Student: The starting design is an antibody Fv against stage III sporulation protein D from Clostridia. How does it sit on its target?

Target: MDIRDRVLECAEYILRTGATVRGCAERFGVSKTTVHKDMRRRLPVIDRDMARRVGKVLEKNLEERHIRGGMATRRKYRGKEDESGPHE

Starting design: VH: QVQLVQSGAEVKKPGASVKVSCKASGYNITLPRTNWMRQAPGQGLEWMGWISALLNYITYADKFQGRVTFTLDTSISTAYMELSRLRSDDTAVYYCARGPKEYDRSNFFLIWGQGTLVTVSS VL: DVVMTQSPLSLPVTLGQPASISCRSSQSLLSRNGVNALHWYLQKPGQSPQLLIYEVSNRASGVPDRFSGSGSGTDFTLKISRVEAEDVGVYYCMQSAFSHKTFGQGTKLEIK

Predicted structure:
């Protein structure tokens, strides 16, 4: 996977699911540091608006860590999508 | 039922433009990428690029950069592909396609439109 | 762009016999989490392509278990254990490991 494709796929995953940096790192088999660099440094070069929108999701994830319902972190197992084939 | 329904066949002269529509039903067109492919008669498949409303972003294959434009009209769940400065070697069946519903999978093409034949001839 | 090379390009097969199609990429298709982003499509005569196998070895919904895929990195294989008349068409491999997606040239399977 080239770097540009990884950056766009991480962004898409975060925007669609509300995934955390950790969740994205686990999904793509890279370090949290790599995901952070991808979203903070590389994504703005690709598209500034996309970077802003991803940043909002990641900021909201931090706020939800202080609330006892941090569901994004607790749902990292993604069992349904890991076990099923592609659906219509 | 999830499906992509494309506009009908077109005949164009060299130098003209063509705009193919791809109407989505049974899903939210703004969430997955919409991909475009073409297939010249008797030839293989060729990827042209994709558009995503979620990302607000478009990727064009290098070969088509500068001649192709992808757009979406989300109010009628329709994607468009416009190819300009047509040549006879642009004669092909053009397809739209969508990836899997599970947005965390590889970008493969699960749902295909029926295809639109574009013929470019003098 | 990543070049996808299929072999053979024409594959005449006796009904009921096995068939095997090779796909080779010019670069490794190993992608996220150890997944190789290599997929197989069948285009039956007069039809749009349909997904057969995704991510090397996973059959799409409704695809018979006589279809199987294997391989890793740059070398991949699609196998049909017993060819049936409905398997006639052109088979394409496709990589999605890179920003620009590319297809193999196609393998035309026909009953001899």
């Amino acid at each position: 996977m080239d770097i540009r494709d990884r950056v766009l796929e991480c962004a898409e995953y975060i925007l669609r699911t509300g995934a955390t940096v950790r969740g994205c790192a686990e999904r793509f088999g890279v370090s949290k540091t790599t995901v952070h660099k991808d979203m903070r440094r590389r994504l703005p070069v690709i598209d500034r608006d996309m970077a802003r929108r991803v940043g909002k999701v990641l900021e909201k994830n931090l706020e939800e860590r202080h609330i006892r319902g941090g569901m994004a972190t607790r749902r990292k197992y993604r069992g349904k999508e890991d076990e099923s084939g592609p659906h219509e | 039922q999830v499906q992509l329904v494309q506009s009908g066949a077109e005949v164009k002269k060299p130098g003209a433009s063509v705009k193919v529509s791809c109407k989505a039903s049974g899903y939210n067109i703004t969430l997955p990428r919409t991909n475009w492919m073409r297939q010249a008669p008797g030839q293989g498949l060729e990827w042209m690029g994709w558009i995503s409303a979620l990302l607000n972003y478009i990727t064009y294959a290098d070969k088509f950069q500068g001649r192709v434009t992808f757009t979406l009209d989300t109010s009628i769940s329709t994607a468009y592909m416009e190819l300009s400065r047509l040549r006879s070697d642009d004669t092909a069946v053009y397809y739209c396609a969508r990836g899997p519903k599970e947005y965390d999978r590889s970008n493969f093409f699960l749902i295909w439109g029926q295809g639109t034949l574009v013929t470019v001839s003098s | 762009d990543v070049v996808m090379t299929q072999s053979p390009l024409s594959l005449p097969v006796t009904l009921g016999q096995p068939a095997s199609i090779s796909c080779r990429s010019s670069q490794s298709l190993l992608s996220r989490n150890g997944v190789n982003a290599l997929h197989w499509y069948l285009q039956k005569p007069g039809q749009s392509p349909q997904l057969l196998i995704y991510e090397v070895s996973n059959r799409a919904s409704g695809v018979p278990d006589r279809f199987s895929g294997s391989g890793s990195g740059t070398d991949f294989t699609l196998k049909i254990s017993r060819v049936e008349a409905e398997d006639v068409g052109v088979y394409y491999c496709m990589q999605s490991a890179f920003s620009h997606k590319t297809f193999g040239q196609g393998t035309k399977l026909e009953i001899k």

Tutor: Every structure and outcome here is computed, and none is measured. Numbering runs sequentially along each chain.

Heavy-chain Trp50, Leu54, Leu55 and Tyr57 cover a helical surface that includes target Leu8, Ala11, Leu15, Ile46 and Met50. Salt bridges join heavy-chain Arg33 to target Glu12 and light-chain Lys101 to target Asp5. Light-chain Phe98 and Ser99 meet target Asp2, while CDR-H3 reaches target Arg16, Arg27 and the C-terminal tail.

Student: Claim: heavy-chain Tyr103His/light-chain Arg32Lys binds better than the start, our first template. Agree or disagree?

Tutor: Agree, it is predicted to bind better, and it becomes the template. Heavy-chain Tyr103 rests on target Arg16 with a backbone hydrogen bond, whereas histidine only grazes target Arg27. Light-chain Arg32 brushes target Phe28, and lysine extends that faint contact to Gly29 and Val30. Elsewhere, heavy-chain Arg33 gains a salt bridge to target Glu9, light-chain Asn33 settles against target Phe28, and some tail contacts go. Those gains may explain the result, but neither mutation can be credited alone.

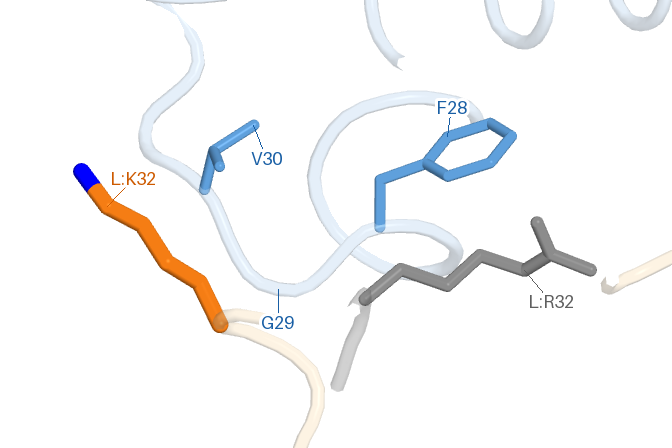
Light-chain Arg32Lys by target Phe28, Gly29 and Val30, with the old binder laid onto the new pose, the old side chain gray, the new one orange and target residues blue. Dashes in these pictures mark polar contacts in a single prediction; the text counts only contacts that most of the models share.

Student: Is heavy-chain Asn56Ser/light-chain Phe98Tyr bad news for binding?

Tutor: Yes, predicted binding suffers badly, so the template stays. Both residues at heavy-chain 56 merely skim target Asp47 and Arg53, and serine loses a faint touch on Asp49. Both rings at light-chain 98 lie against target Asp2. Target Arg27 gains a salt bridge to heavy-chain Asp104 and loses its backbone hydrogen bond to light-chain Asn33. Such modest changes don't explain so large a drop.

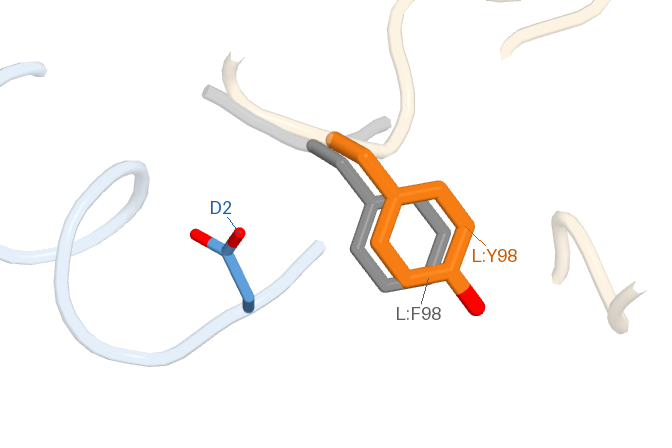
Light-chain Phe98Tyr beside target Asp2.

Student: Could heavy-chain His103Pro weaken the interaction?

Tutor: Unlikely; it is expected to stay similar, and the template keeps histidine. Proline trades a glancing contact with target Arg27 for packing against Arg16. The pose shifts and heavy-chain Thr59 gains a hydrogen bond to target Arg4, with no clear net benefit.

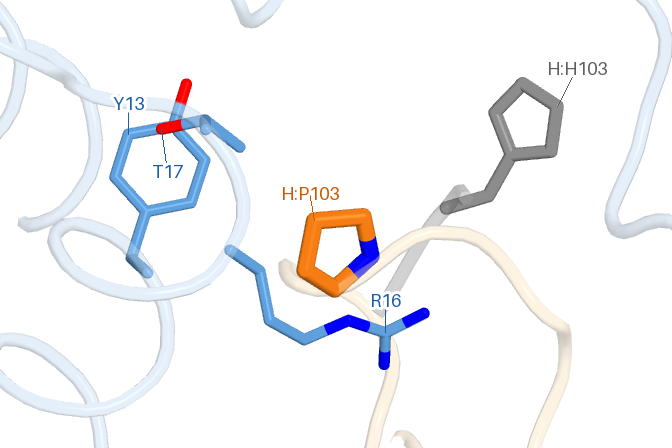
Heavy-chain His103Pro by target Tyr13, Arg16 and Thr17, with the old binder laid onto the new pose.

Student: Does light-chain Phe98His sacrifice binding strength?

Tutor: Yes, a great deal of predicted strength is lost. Phenylalanine lies against target Asp2, but the histidine mutant cannot be placed reliably, so its contacts are unknown. Perhaps a smaller, more polar ring supports this part of CDR-L3 less well.

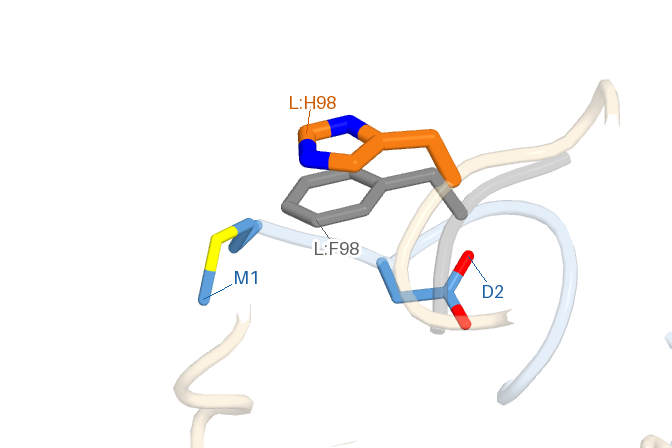
Light-chain Phe98His with target Met1 and Asp2.

Student: Claim: light-chain Lys32Ser is a better binder than the template. Agree or disagree?

Tutor: Agree, modelled binding improves, and this mutant is the new template. Lysine only brushes target Phe28, Gly29 and Val30, whereas serine hydrogen-bonds to the backbone of the first two. A short hydroxyl side chain plausibly suits the exposed backbone where this helix ends. Several heavy-chain contacts with the target's tail also return.

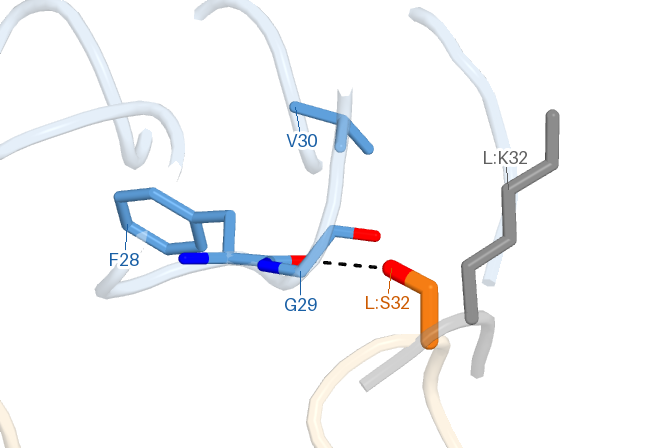
Light-chain Lys32Ser beside target Phe28, Gly29 and Val30.

Student: Frankly, is light-chain Ser31Trp/Phe98Asn/Ser99Ile bad news?

Tutor: Yes, computed binding suffers. Tryptophan covers target Met1 and Phe28, where serine hardly reaches Met1. Asparagine loosens the phenylalanine's contact with target Asp2, and isoleucine swaps hydrogen bonds to Asp2 for packing against target Asp5 and Leu8. Heavy-chain Trp50 also leaves Leu8. The lost hold on Asp2 is a plausible cause, though the three mutations can't be separated.

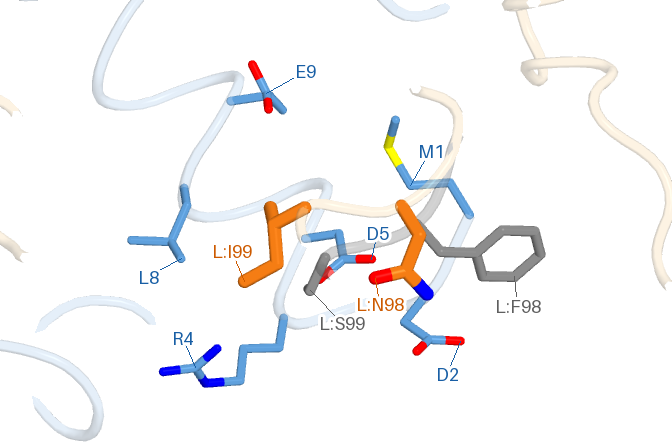
Light-chain Ser99Ile and Phe98Asn among target Asp2, Asp5, Leu8 and their neighbours.

Student: Could light-chain Ser31Arg weaken the interaction?

Tutor: Unlikely; it is predicted to stay similar, so the template is unchanged. Arginine firms up the serine's faint contact with target Met1 and forms a salt bridge to target Glu9. However, heavy-chain Arg33 loses its own bridge to Glu9, so one charge pair seems simply to replace another.

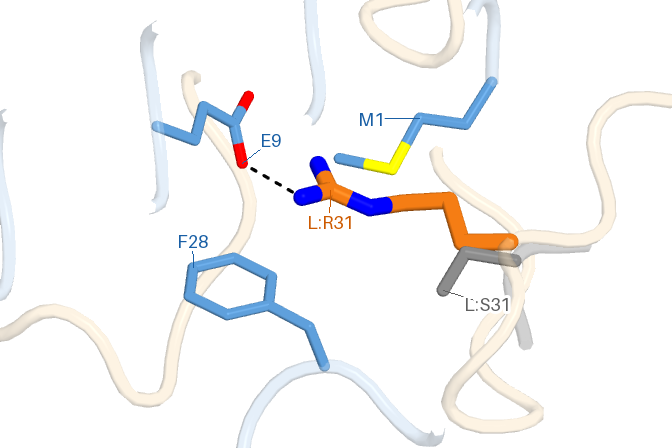
Light-chain Ser31Arg with target Met1, Glu9 and Phe28.

Student: Does light-chain Lys101Glu sacrifice binding strength?

Tutor: Yes, predicted strength falls sharply. Lysine forms a salt bridge with target Asp5, and the mutant has no trustworthy pose. The likely reason is that reversing the charge turns attraction into repulsion beside an acidic stretch of the target.

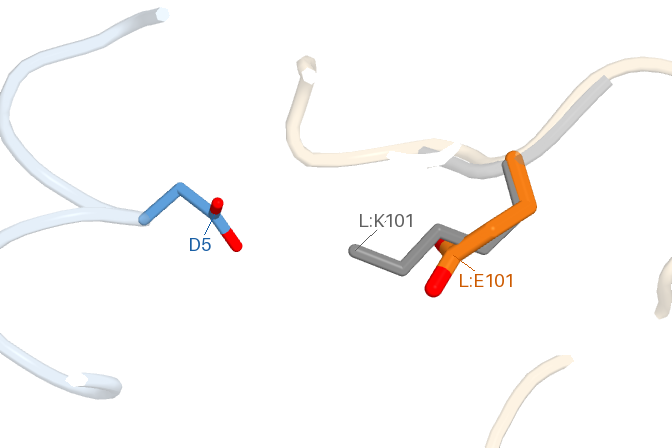
Light-chain Lys101Glu by target Asp5, with the mutant laid onto the earlier design's pose.

Student: Claim: light-chain Ala97Arg binds better than the template. Agree or disagree?

Tutor: Disagree; it is expected to bind far worse. Alanine sits lightly by target Met1, Asp2 and Asp5. Arginine presses against Met1 and hydrogen-bonds to its backbone, but hydrogen bonds from light-chain Ser99 to target Asp2 and light-chain Ser32 to target Gly29 are lost, the former being Ser99's backbone bond. The added bulk may disturb its neighbours' fit.

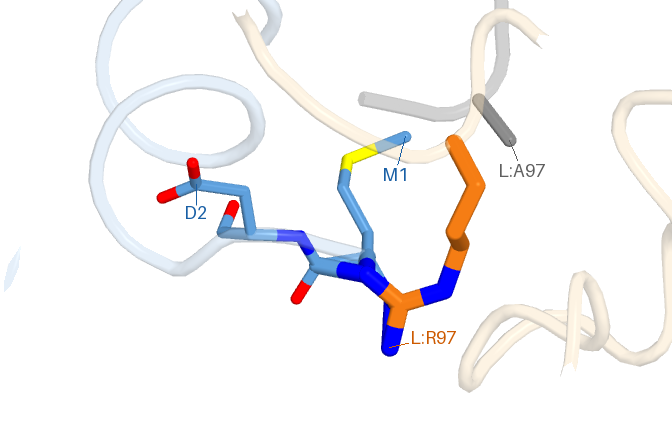
Light-chain Ala97Arg beside target Met1 and Asp2.

Student: Is heavy-chain Glu102Tyr/light-chain Ala97Lys bad news for binding?

Tutor: Yes, modelled binding suffers. Neither residue at heavy-chain 102 holds a steady contact. Lysine goes beyond alanine's light touch, lying against target Met1 and making a backbone hydrogen bond with Asp2, yet light-chain Ser32 again loses target Gly29. This fits a dislike of long, positive side chains at light-chain 97, although the tyrosine may contribute.

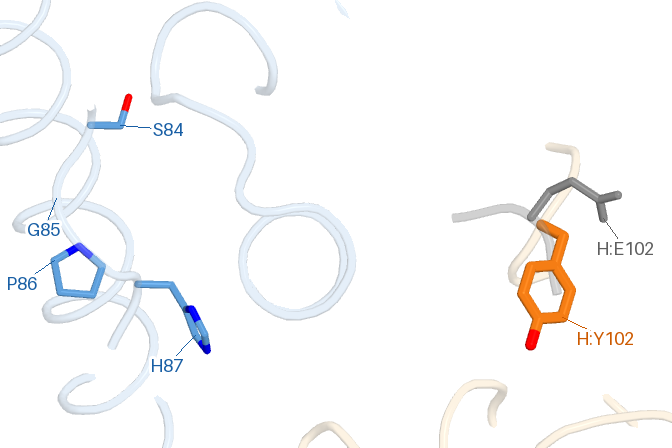
Heavy-chain Glu102Tyr with target Ser84, Gly85, Pro86 and His87.

Student: Could heavy-chain Pro32Ser/Tyr57Arg with light-chain Ser99Trp weaken the interaction?

Tutor: Yes, it is predicted to weaken it greatly. Heavy-chain 32 has no lasting contact either way. Heavy-chain Tyr57 hydrogen-bonds to target Arg4 and nestles among Leu8, Ile46, Asp47 and Met50; arginine keeps only Leu8 and brings a like charge near Arg4. Tryptophan gives up the serine's bonds to target Asp2 to lie on Asp5, Leu8 and Glu9. The pose shifts, and heavy-chain Arg33 loses its bridge to target Glu12. Repulsion and lost contacts could both matter.

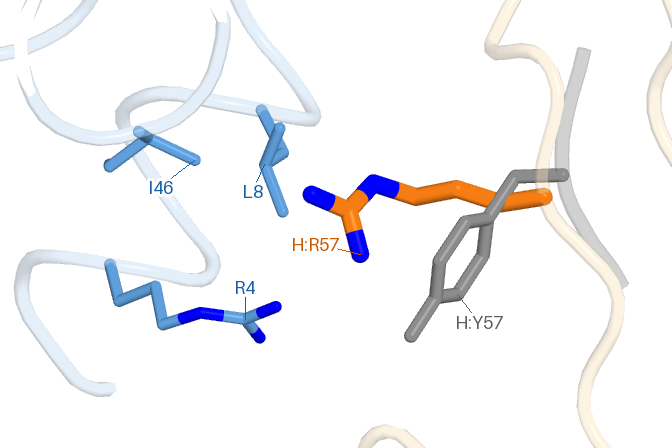
Heavy-chain Tyr57Arg by target Arg4, Leu8 and Ile46, with the old binder laid onto the new pose.

Student: Does light-chain Ser99Tyr sacrifice binding strength?

Tutor: Yes, computed strength drops. The backbone hydrogen bond to target Asp2 survives, but the side-chain one goes, along with several heavy-chain contacts with the tail. Tyrosine hydrogen-bonds to target Arg4 and leans on Arg4 and Leu8, which apparently doesn't make up for a small hydroxyl placed directly at Asp2.

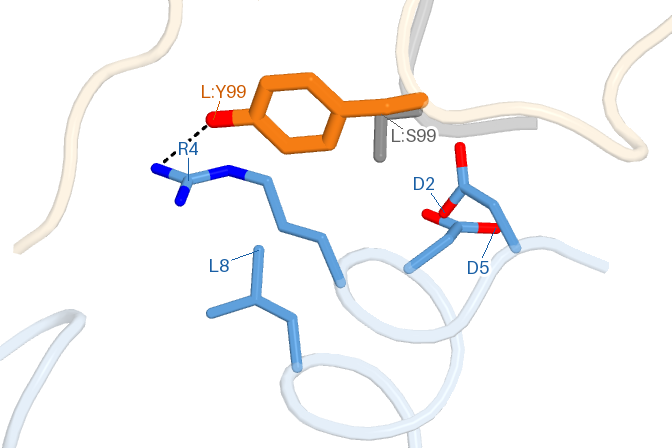
Light-chain Ser99Tyr among target Asp2, Arg4, Asp5 and Leu8.

Student: Claim: heavy-chain Glu102Gly/Arg105Lys with light-chain Ser99Ala beats the template. Agree or disagree?

Tutor: Disagree; predicted binding is far worse, and no dependable pose emerges. In the template, heavy-chain Glu102 has no steady contact, heavy-chain Arg105 just grazes target Arg27, and light-chain Ser99 hydrogen-bonds to target Asp2. Losing that hydroxyl is a natural suspect, but glycine could also loosen CDR-H3.

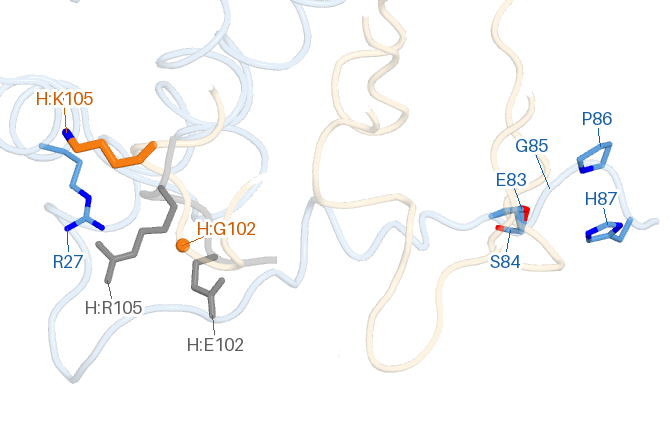
Heavy-chain Glu102Gly and Arg105Lys with target Arg27 and Glu83 through His87.

Student: Plainly put, is heavy-chain Leu54Val bad news?

Tutor: No, the prediction is neutral, and leucine stays. Valine keeps the packing against target Leu15 and Arg16 and the backbone hydrogen bond to Arg53. Target Glu12 gains contacts with the valine and with heavy-chain Arg33 and Ser52. Either branched hydrophobic residue seems to serve.

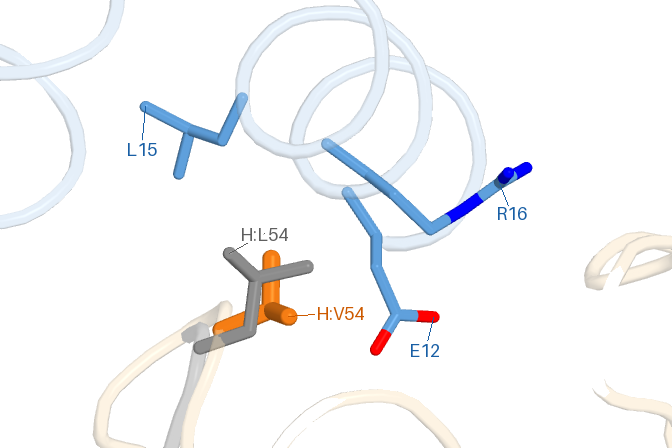
Heavy-chain Leu54Val beside target Glu12, Leu15 and Arg16.

Student: Could heavy-chain Lys101Arg/Glu102Thr weaken the interaction?

Tutor: Unlikely; modelled binding stays similar, and the template stands. Arginine exchanges the lysine's packing against target His87 for a salt bridge to Glu88. Threonine rests on target Arg16 with a backbone hydrogen bond, where glutamate has no steady partner. The contacts don't show why these additions bring no gain.

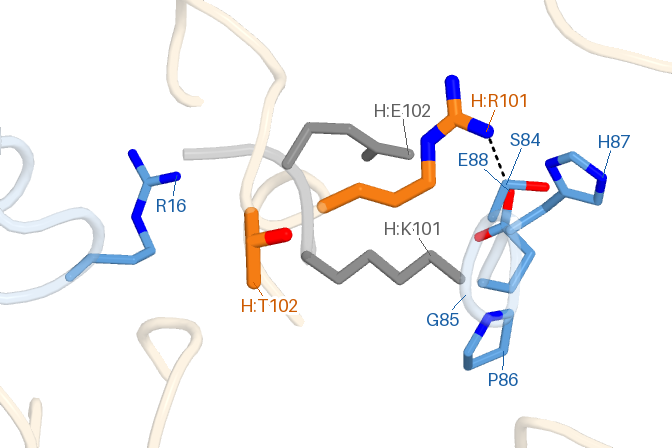
Heavy-chain Glu102Thr and Lys101Arg with target Arg16 and Ser84 through Glu88.

Student: Does heavy-chain Asp104Glu sacrifice binding strength?

Tutor: No, predicted strength is preserved, though the mutation isn't carried forward. Aspartate lies against target Arg27, while the longer glutamate only skims Arg16 and Arg27. That suggests the aspartate's packing contributes little.

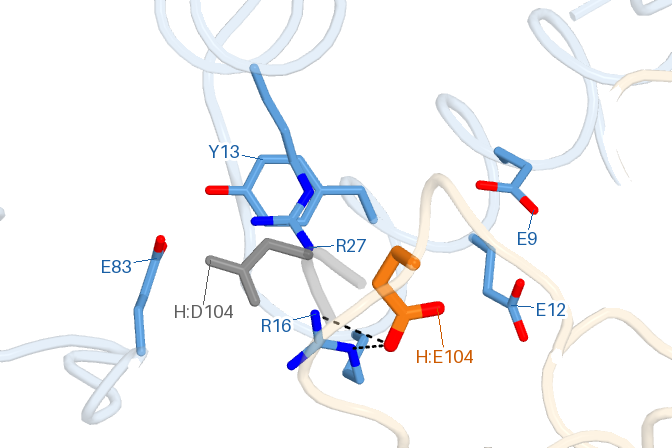
Heavy-chain Asp104Glu with target residues including Tyr13, Arg16 and Arg27.

Student: Claim: heavy-chain His103Pro/Asp104Gly/Asn107Glu binds better than the template. Agree or disagree?

Tutor: Agree, it is predicted to bind better, and it becomes the template. Histidine hardly reaches target Arg16 and Arg27, whereas proline sits against Tyr13, Arg16 and Thr17. Glycine replaces packing against target Arg27 with a backbone hydrogen bond. Glutamate puts a like charge near target Glu9, which asparagine only brushes, and several tail contacts go. Since proline alone is neutral in an earlier template, it may need a flexible glycine beside it, but no single mutation can take the credit.

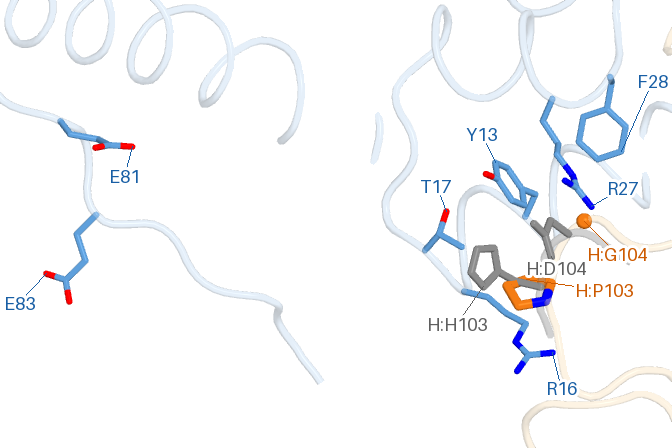
Heavy-chain His103Pro and Asp104Gly with target residues including Tyr13, Arg16, Thr17 and Arg27.

Student: Which design comes out best overall?

Tutor: That last template, whose modelled interface is confident and whose predicted binding is far better than the start's. It differs from the start by heavy-chain Tyr103Pro/Asp104Gly/Asn107Glu and light-chain Arg32Ser.

Final design: VH: QVQLVQSGAEVKKPGASVKVSCKASGYNITLPRTNWMRQAPGQGLEWMGWISALLNYITYADKFQGRVTFTLDTSISTAYMELSRLRSDDTAVYYCARGPKEPGRSEFFLIWGQGTLVTVSS VL: DVVMTQSPLSLPVTLGQPASISCRSSQSLLSSNGVNALHWYLQKPGQSPQLLIYEVSNRASGVPDRFSGSGSGTDFTLKISRVEAEDVGVYYCMQSAFSHKTFGQGTKLEIK

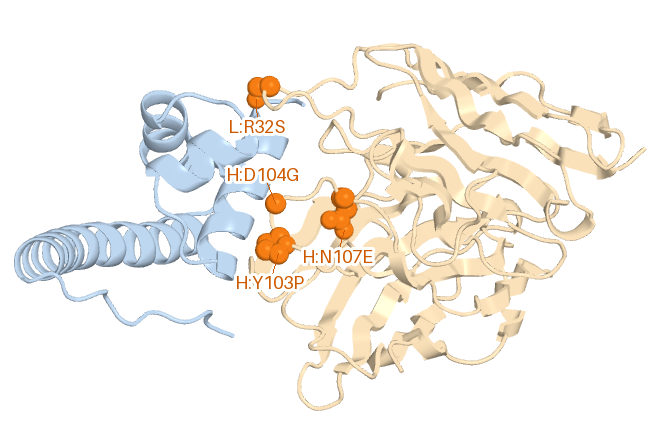
The whole final complex, with the target pale blue, the binder pale orange and side chains that differ from the start as orange spheres.

Student: So what does this target want from a binder?

Tutor: The predictions favor hydrophobic cover over its helices from heavy-chain Trp50, Leu55, Tyr57 and leucine or valine at 54. Its acids pair with positive residues: light-chain Lys101 for target Asp5, and heavy-chain Arg33 for target Glu9 and Glu12. Around target Asp2, they favor a small residue at light-chain 97, phenylalanine at 98 and serine at 99. Serine at light-chain 32 suits the backbone at target Phe28. Heavy-chain Pro103 and Gly104 fit between target Tyr13, Arg16 and Arg27, as a set with heavy-chain Glu107.

They disfavor a negative charge at light-chain 101, long positive side chains at light-chain 97, more polar replacements at light-chain 98 and bulk at light-chain 99. A positive charge at heavy-chain 57 is suspect too, though it appears only in combination. Contacts with the target's tail look dispensable, and a new contact seems worth little if it displaces a well-placed hydrogen bond or salt bridge.